User: What surface of the target, a DUF1360 domain-containing protein from an unclassified Iamia, does this 64-residue minibinder cover?

Target: MDPLELAVDALATYRMTRLATADIISEPWRRSVVDRMVDPAEVPPDQPPGALAHEVVDDLADPPKLARLITCRWCAGMWIAGGVVVARRLAPRAWEPIGRGLALSAVAVLLARAESD

Starting binder: PEEEKEAAFLLAQAGFTLHLHRMLDEAERRARRASPEERREIFREAIRRMLRSMGEYADQFADQ

Here is the predicted structure of the unmutated complex.
């Protein structure tokens, strides 16, 4: 396999995984999904009302699978990698520009994190 | 530190992505040498293996 294509797919997977599980722009959607799936009686009474979706899920003993998936980057990342591989194989012409854009965004995110240090 | 964790995550994502690509590459090579009726089974098995791998790794890392 072409190393450039692998790099694009890996970076695009990383970027999409962050979007699903960590990015602030997606947090309201992620919290809404978690709130719909979690029984309020199972939430600790001291949890702040502004808690992040992953904080809510982390406090549960047995969280629903979807709530865990969208708050766990490792879990979501494996499934997203499968989707990326399939997209490149089934629709490479459509995937190439999307994957390159996502890969560039991933590089920008990684550089921003490095500068913060 | 956090940078090492992020690098480890990126490398794991790249390695798993490569693993999935290699599984499909192997299936394609086998399908080229197979009869038309065998090709469907080769790809069905490859997809089944990919789905199993995705689930197993996701479950493993969820426990981390």
């Amino acid at each position: 396999m072409d190393p450039l294509e692998l790099a694009v797919d890996a970076l695009a997977t990383y970027r999409m995984t962050r979007l699903a599980t960590a990015d602030i722009i997606s947090e309201p959607w992620r919290r809404s999904v978690v709130d719909r799936m979690v029984d309020p009686a199972e939430v600790p009474p001291d949890q702040p009302p502004g808690a992040l979706a992953h904080e809510v899920v982390d406090d549960l003993a047995d969280p629903p699978k979807l709530a865990r998936l969208i708050t766990c980057r490792w879990c979501a990342g494996m499934w997203i990698a499968g989707g990326v591989v399939v997209a490149r194989r089934l629709a490479p012409r459509a995937w190439e520009p999307i994957g390159r854009g996502l890969a560039l965004s991933a590089v920008a995110v990684l550089l921003a994190r490095a500068e913060s240090d | 530190p956090e940078e090492e964790k992020e690098a480890a995550f990126l490398l794991a994502q790249a390695g798993f992505t490569l693993h999935l690509h290699r599984m499909l590459d192997e299936a394609e090579r086998r399908a080229r040498r197979a009869s038309p009726e065998e090709r469907r089974e080769i790809f069905r098995e490859a997809i089944r293996r990919m789905l199993r791998s995705m689930g197993e790794y996701a479950d493993q890392f969820a426990d981390q």

Model: It covers a mostly helical face, with a nonpolar stretch including target L6, W74, M78, A81 and V85, bordered by arginines such as R73, R89 and R113. The binder's first helix runs along this face, while its second lies near target C75, M78 and W79. All structures and binding outcomes here are computed predictions, not measurements.

User: Is the first step, T17I, predicted to strengthen or weaken binding?

Model: It is predicted to strengthen it, so T17I enters the running best. On the binder's first helix, threonine touches only target L6, whereas isoleucine also reaches M1, D9, A10, A81 and V85. Trading a hydroxyl for more hydrocarbon probably fills this largely nonpolar site better.

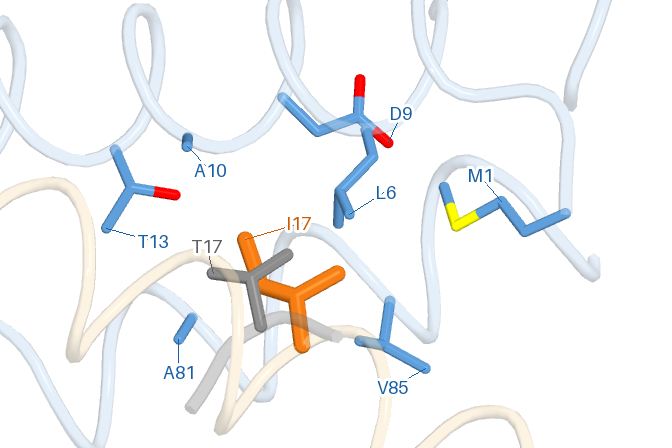
T17I with target L6, A10, A81 and V85, showing the old side chain in gray, the new in orange and target residues in blue. Dashes in these pictures mark polar contacts in a single prediction; only those that persist from model to model count as bonds in the text.

User: In what direction, if any, would Q13L move predicted binding?

Model: Upward, and the edit is kept. Leucine, one helical turn from binder I17, retains glutamine's contacts with target T13 and G77 and adds Y14. It likely benefits from having no polar amide to bury.

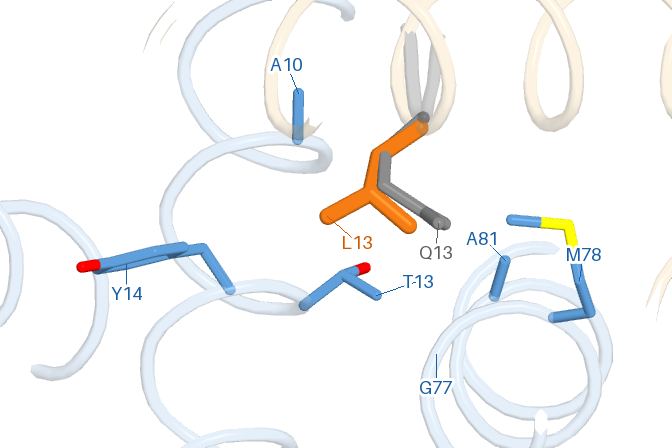
Q13L with target T13, Y14 and G77.

User: Is the predicted effect of A12K with A14P enhancing, neutral or detrimental?

Model: Detrimental, so both are dropped. Lysine loses alanine's contact with target W74. Proline keeps target L6 and adds A10, but lacks the backbone NH that the binder's helix needs for hydrogen bonding. Either edit could be responsible.

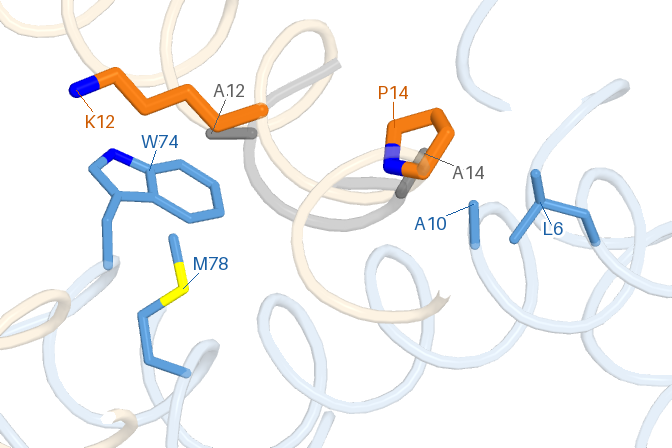
A12K and A14P with target L6, A10 and W74.

User: Compared with the running best, do M54Y and D63F together improve predicted binding?

Model: No, it declines, and neither stays. On the binder's second helix, tyrosine replaces methionine's packing against target W79 and G82 with packing against M78 and W79, plus hydrogen bonds to the M78 and G82 backbone. Binder A58 loses target C75, perhaps displaced by the ring. D63F, in a loop, gives up a faint contact with target R68, so the cause is uncertain.

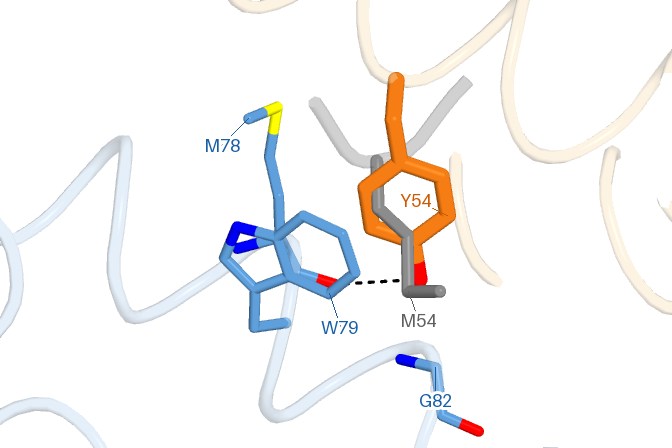
M54Y with target M78, W79 and G82.

User: With L10I and L13D, would the modelled complex be more or less stable?

Model: Less stable, so both leucines remain. Isoleucine keeps target L11 and Y14 and adds L110, while aspartate loses Y14 and G77 and lies against A10 and T13. Burying a charge there is the likelier cost, though this step does not isolate it.

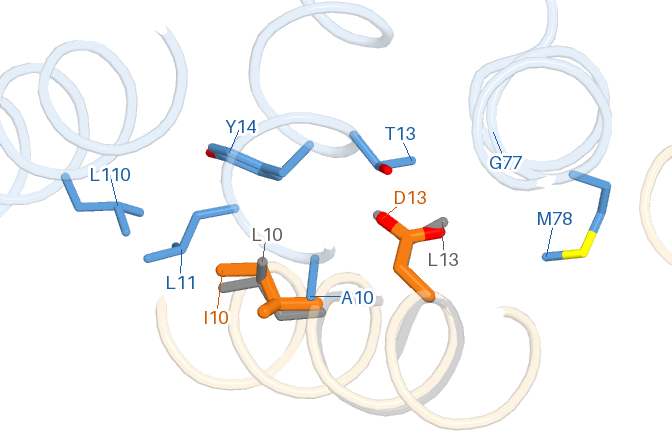
L10I and L13D with target A10, L11, T13, Y14, G77 and L110.

User: Is the target expected to be bound less tightly after E28Q?

Model: No, about equally tightly, and the running best stands. Late in the binder's first helix, a salt bridge to target R89 becomes a hydrogen bond. The charge may be dispensable because binder D25 also pairs with that arginine.

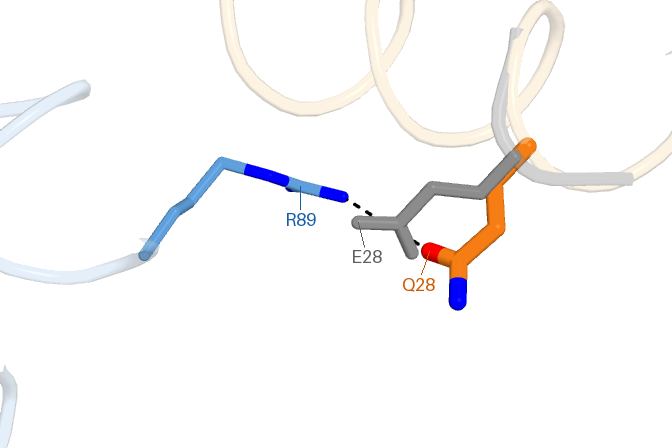
E28Q with target R89.

User: Should A58W strengthen or weaken predicted binding?

Model: It is predicted to weaken it and is set aside. Alanine, on the binder's second helix, touches target C75; tryptophan also reaches K65, L69 and W79. Despite the wider contact, its rigid rings may fit this space poorly.

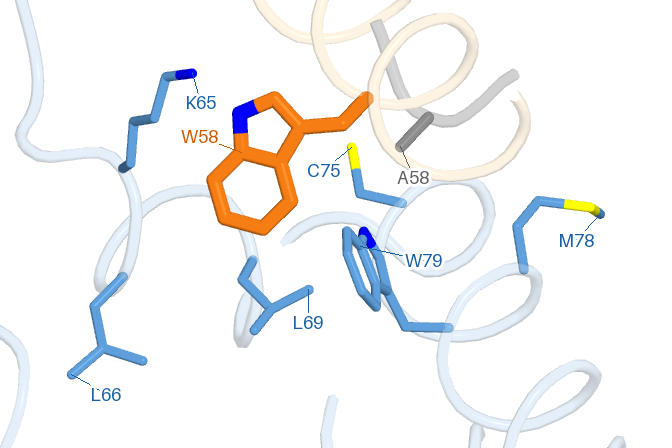
A58W with target K65, L69, C75 and W79.

User: Which way, if any, do E3F and A58I together move predicted binding?

Model: Upward, and both join the running best. Near the start of the binder, E3F removes a negative charge close to target D117, and the ring rests against L110, R113 and A114, with a backbone hydrogen bond to D117. A58I keeps target C75 and adds M78. Relieved repulsion and better packing are both plausible, and neither edit can take sole credit.

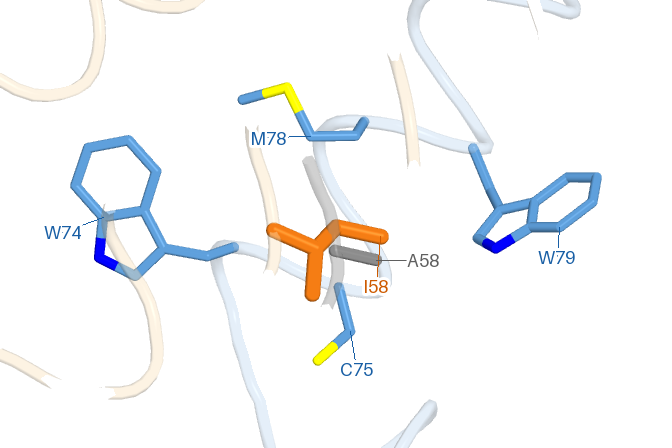
A58I with target W74, C75, M78 and W79.

User: How would you classify the predicted effect of F16L on affinity?

Model: Detrimental, so binder F16 stays. From the middle of the first helix, its ring spans target M78 and A81, while leucine reaches only M78. The smaller side chain probably leaves part of this patch uncovered.

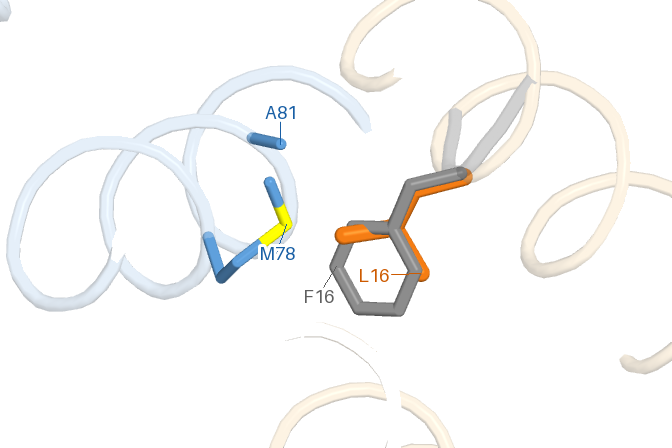
F16L with target M78 and A81.

User: Does M54I improve predicted binding over the running best?

Model: Yes, it improves, and M54I is carried forward. Both side chains lie against target M78 and W79, so the contacts don't explain the gain. Isoleucine is less flexible and may give up less freedom on binding.

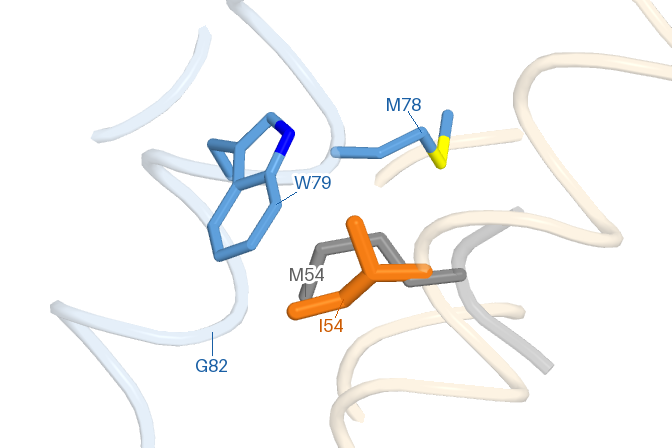
M54I with target M78, W79 and G82.

User: Would E6M with A62G make the predicted complex more or less stable?

Model: Less stable, and both are discarded. Methionine touches target Y14, L110 and R113 but forfeits glutamate's hydrogen bond to Y14 and salt bridge to R73, while binder F3 loses R113 and A114. Glycine trades slight contact with target C72 and W74 for a backbone hydrogen bond to R68. Lost polar pairing or a glycine-loosened second helix could explain the decline.

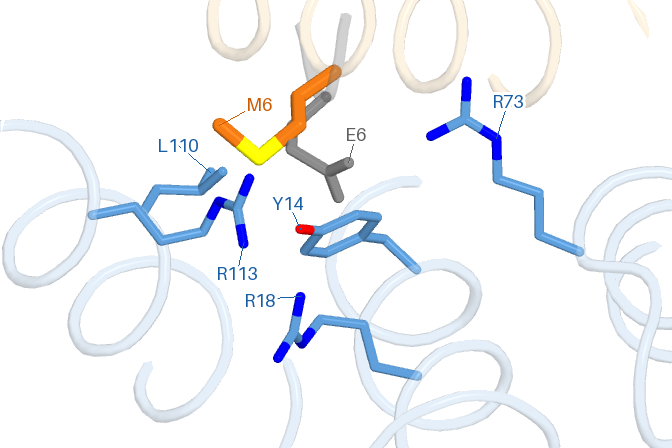
E6M with target Y14, R73, L110 and R113.

User: Will L10W loosen the predicted hold on the target?

Model: No, it is about equally tight, so leucine stays. Tryptophan keeps target A10 and L11 and adds A7. This first-helix position seems to have room for extra bulk without rewarding it.

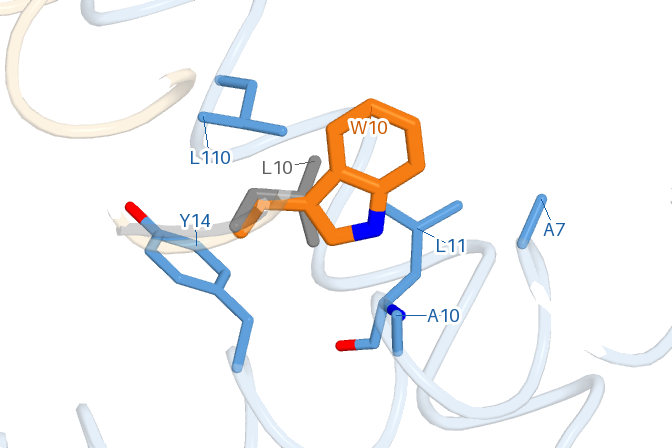
L10W with target A7, A10 and L11.

User: Is I58F predicted to strengthen or weaken binding?

Model: It is predicted to weaken it greatly, so isoleucine remains. Phenylalanine keeps target C75 but leaves M78 for K65 and L69, which tryptophan also reaches. Both results suggest that aromatic rings fit poorly here, though size alone doesn't explain so large a drop.

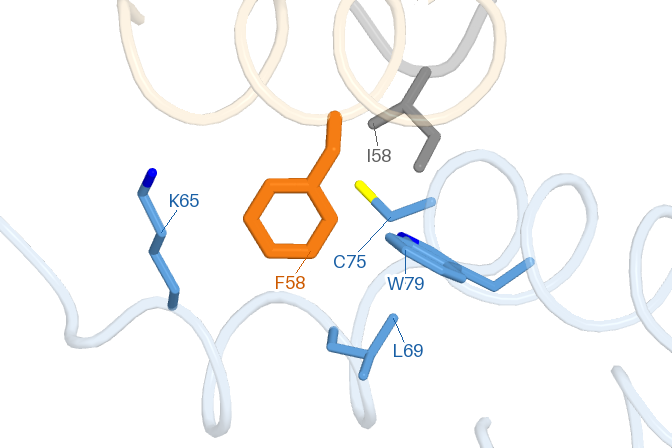
I58F with target K65, L69, C75 and W79, with the old binder laid onto the new pose.

User: Does E2Q shift predicted binding in either direction?

Model: It stays about level, and the edit is not kept. At the binder's tip, both residues touch target R113 and hydrogen-bond to D117 through backbone, so neither interaction appears to need the charge.

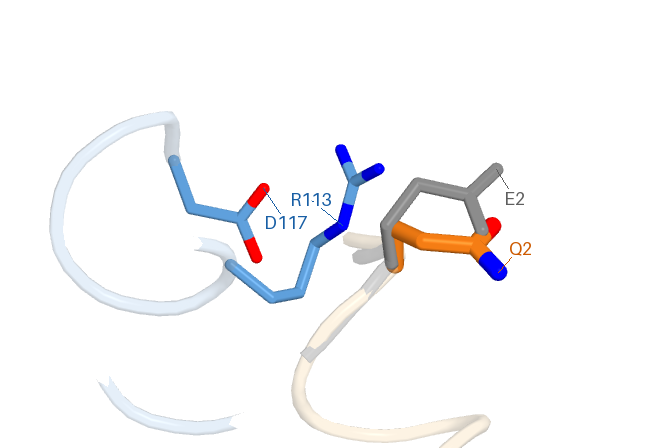
E2Q with target R113 and D117.

User: Is E28L enhancing, neutral or detrimental for predicted affinity?

Model: Neutral, leaving the running best unchanged. Leucine only grazes target R89, so even losing the polar interaction altogether seems to cost little, perhaps because it is exposed to water.

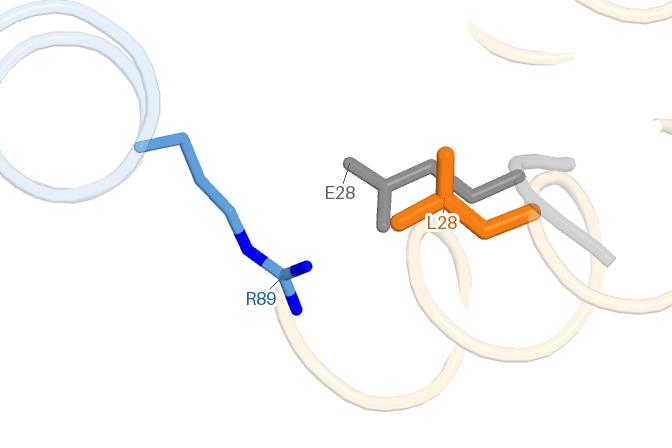
E28L with target R89.

User: Is predicted binding better with F16S than with the running best?

Model: No, it declines, and phenylalanine is retained. Serine loses target A81 and hardly reaches M78. Small contact gains elsewhere evidently don't compensate, and as with leucine, the likely problem is lost nonpolar coverage.

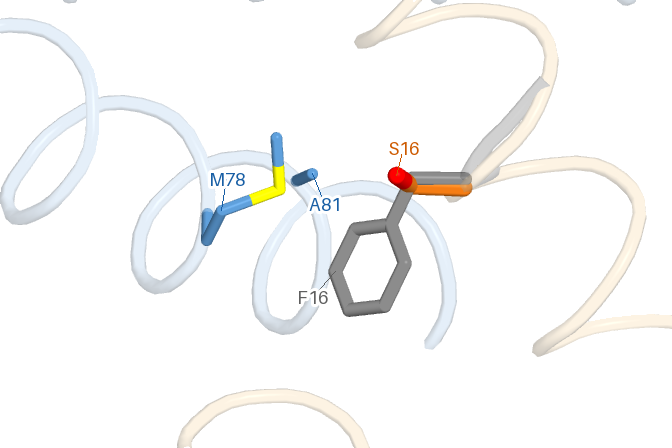
F16S with target M78 and A81.

User: If F61M went in, would the modelled complex be more or less stable?

Model: About equally stable, so it is not adopted. Near the end of the binder's second helix, both side chains rest against target W74, suggesting that this contact needs no aromatic ring.

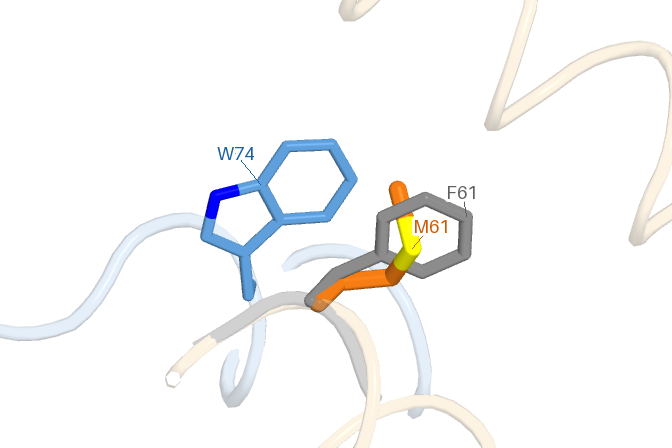
F61M with target W74.

User: Is the target predicted to be bound less tightly after F9N with A14F?

Model: Yes, less tightly, and both are dropped. Asparagine keeps target R73 and W74 but loses the ring's contacts with Y14 and T17. A14F turns a light touch on target L6 and A10 into fuller packing that includes A7, while binder I17 loses target V85. Lost coverage at binder position 9 or crowding at 14 could be the cause.

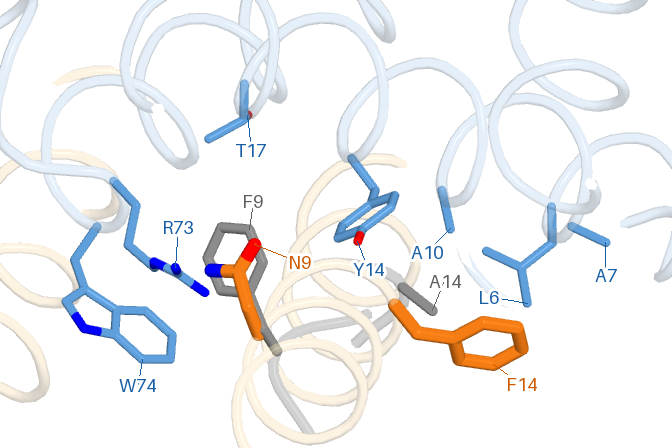
F9N and A14F with target L6, A7, A10, Y14, T17, R73 and W74.

User: On the present running best, is E28Q predicted to strengthen or weaken binding?

Model: Neither; predicted binding stays about the same, and glutamate remains. The salt bridge to target R89 again becomes a hydrogen bond, consistent with a tolerant edge position.

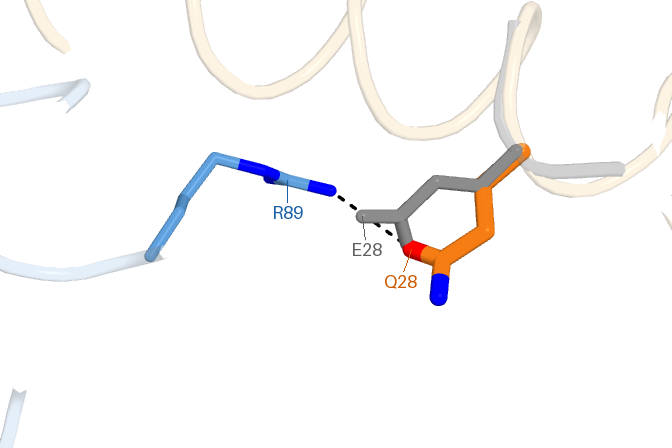
E28Q with target R89.

User: Which design is best overall?

Model: The one carrying E3F, Q13L, T17I, M54I and A58I. It is predicted to bind far better than the start, with a confidently modelled interface.

Final binder: PEFEKEAAFLLALAGFILHLHRMLDEAERRARRASPEERREIFREAIRRMLRSIGEYIDQFADQ

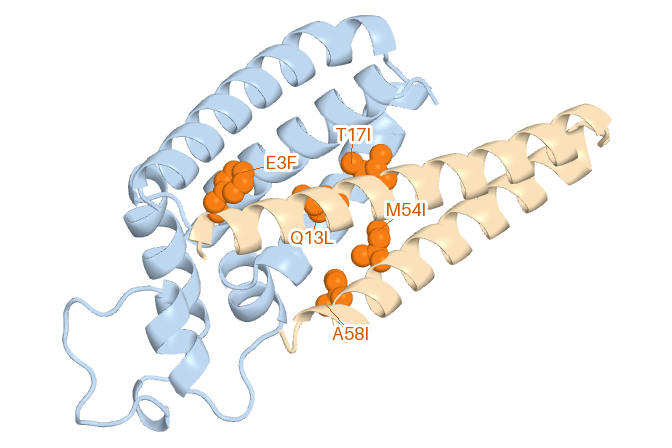
The whole final complex, with the target pale blue, the binder pale orange and side chains that differ from the start as orange spheres.

User: What does this target want from a binder?

Model: The predictions favor nonpolar side chains of the right shape. On the binder's first helix, that means leucine at 13 against target Y14 and G77, phenylalanine at 16 over M78 and A81, and isoleucine at 17 between L6 and V85. On the second, they favor isoleucine at 54 against target M78 and W79. Binder F3 and I58 are favored as a pair.

Binder E6, F9, A12 and A14 look worth keeping, though the evidence comes only from paired edits. Binder positions 2, 10, 28 and 61 tolerate the replacements tried singly, with no predicted gain. The predictions argue against aromatic rings at binder position 58 and smaller side chains at 16 and, less certainly, against aspartate at 13, tyrosine at 54 and helix-disrupting proline or glycine.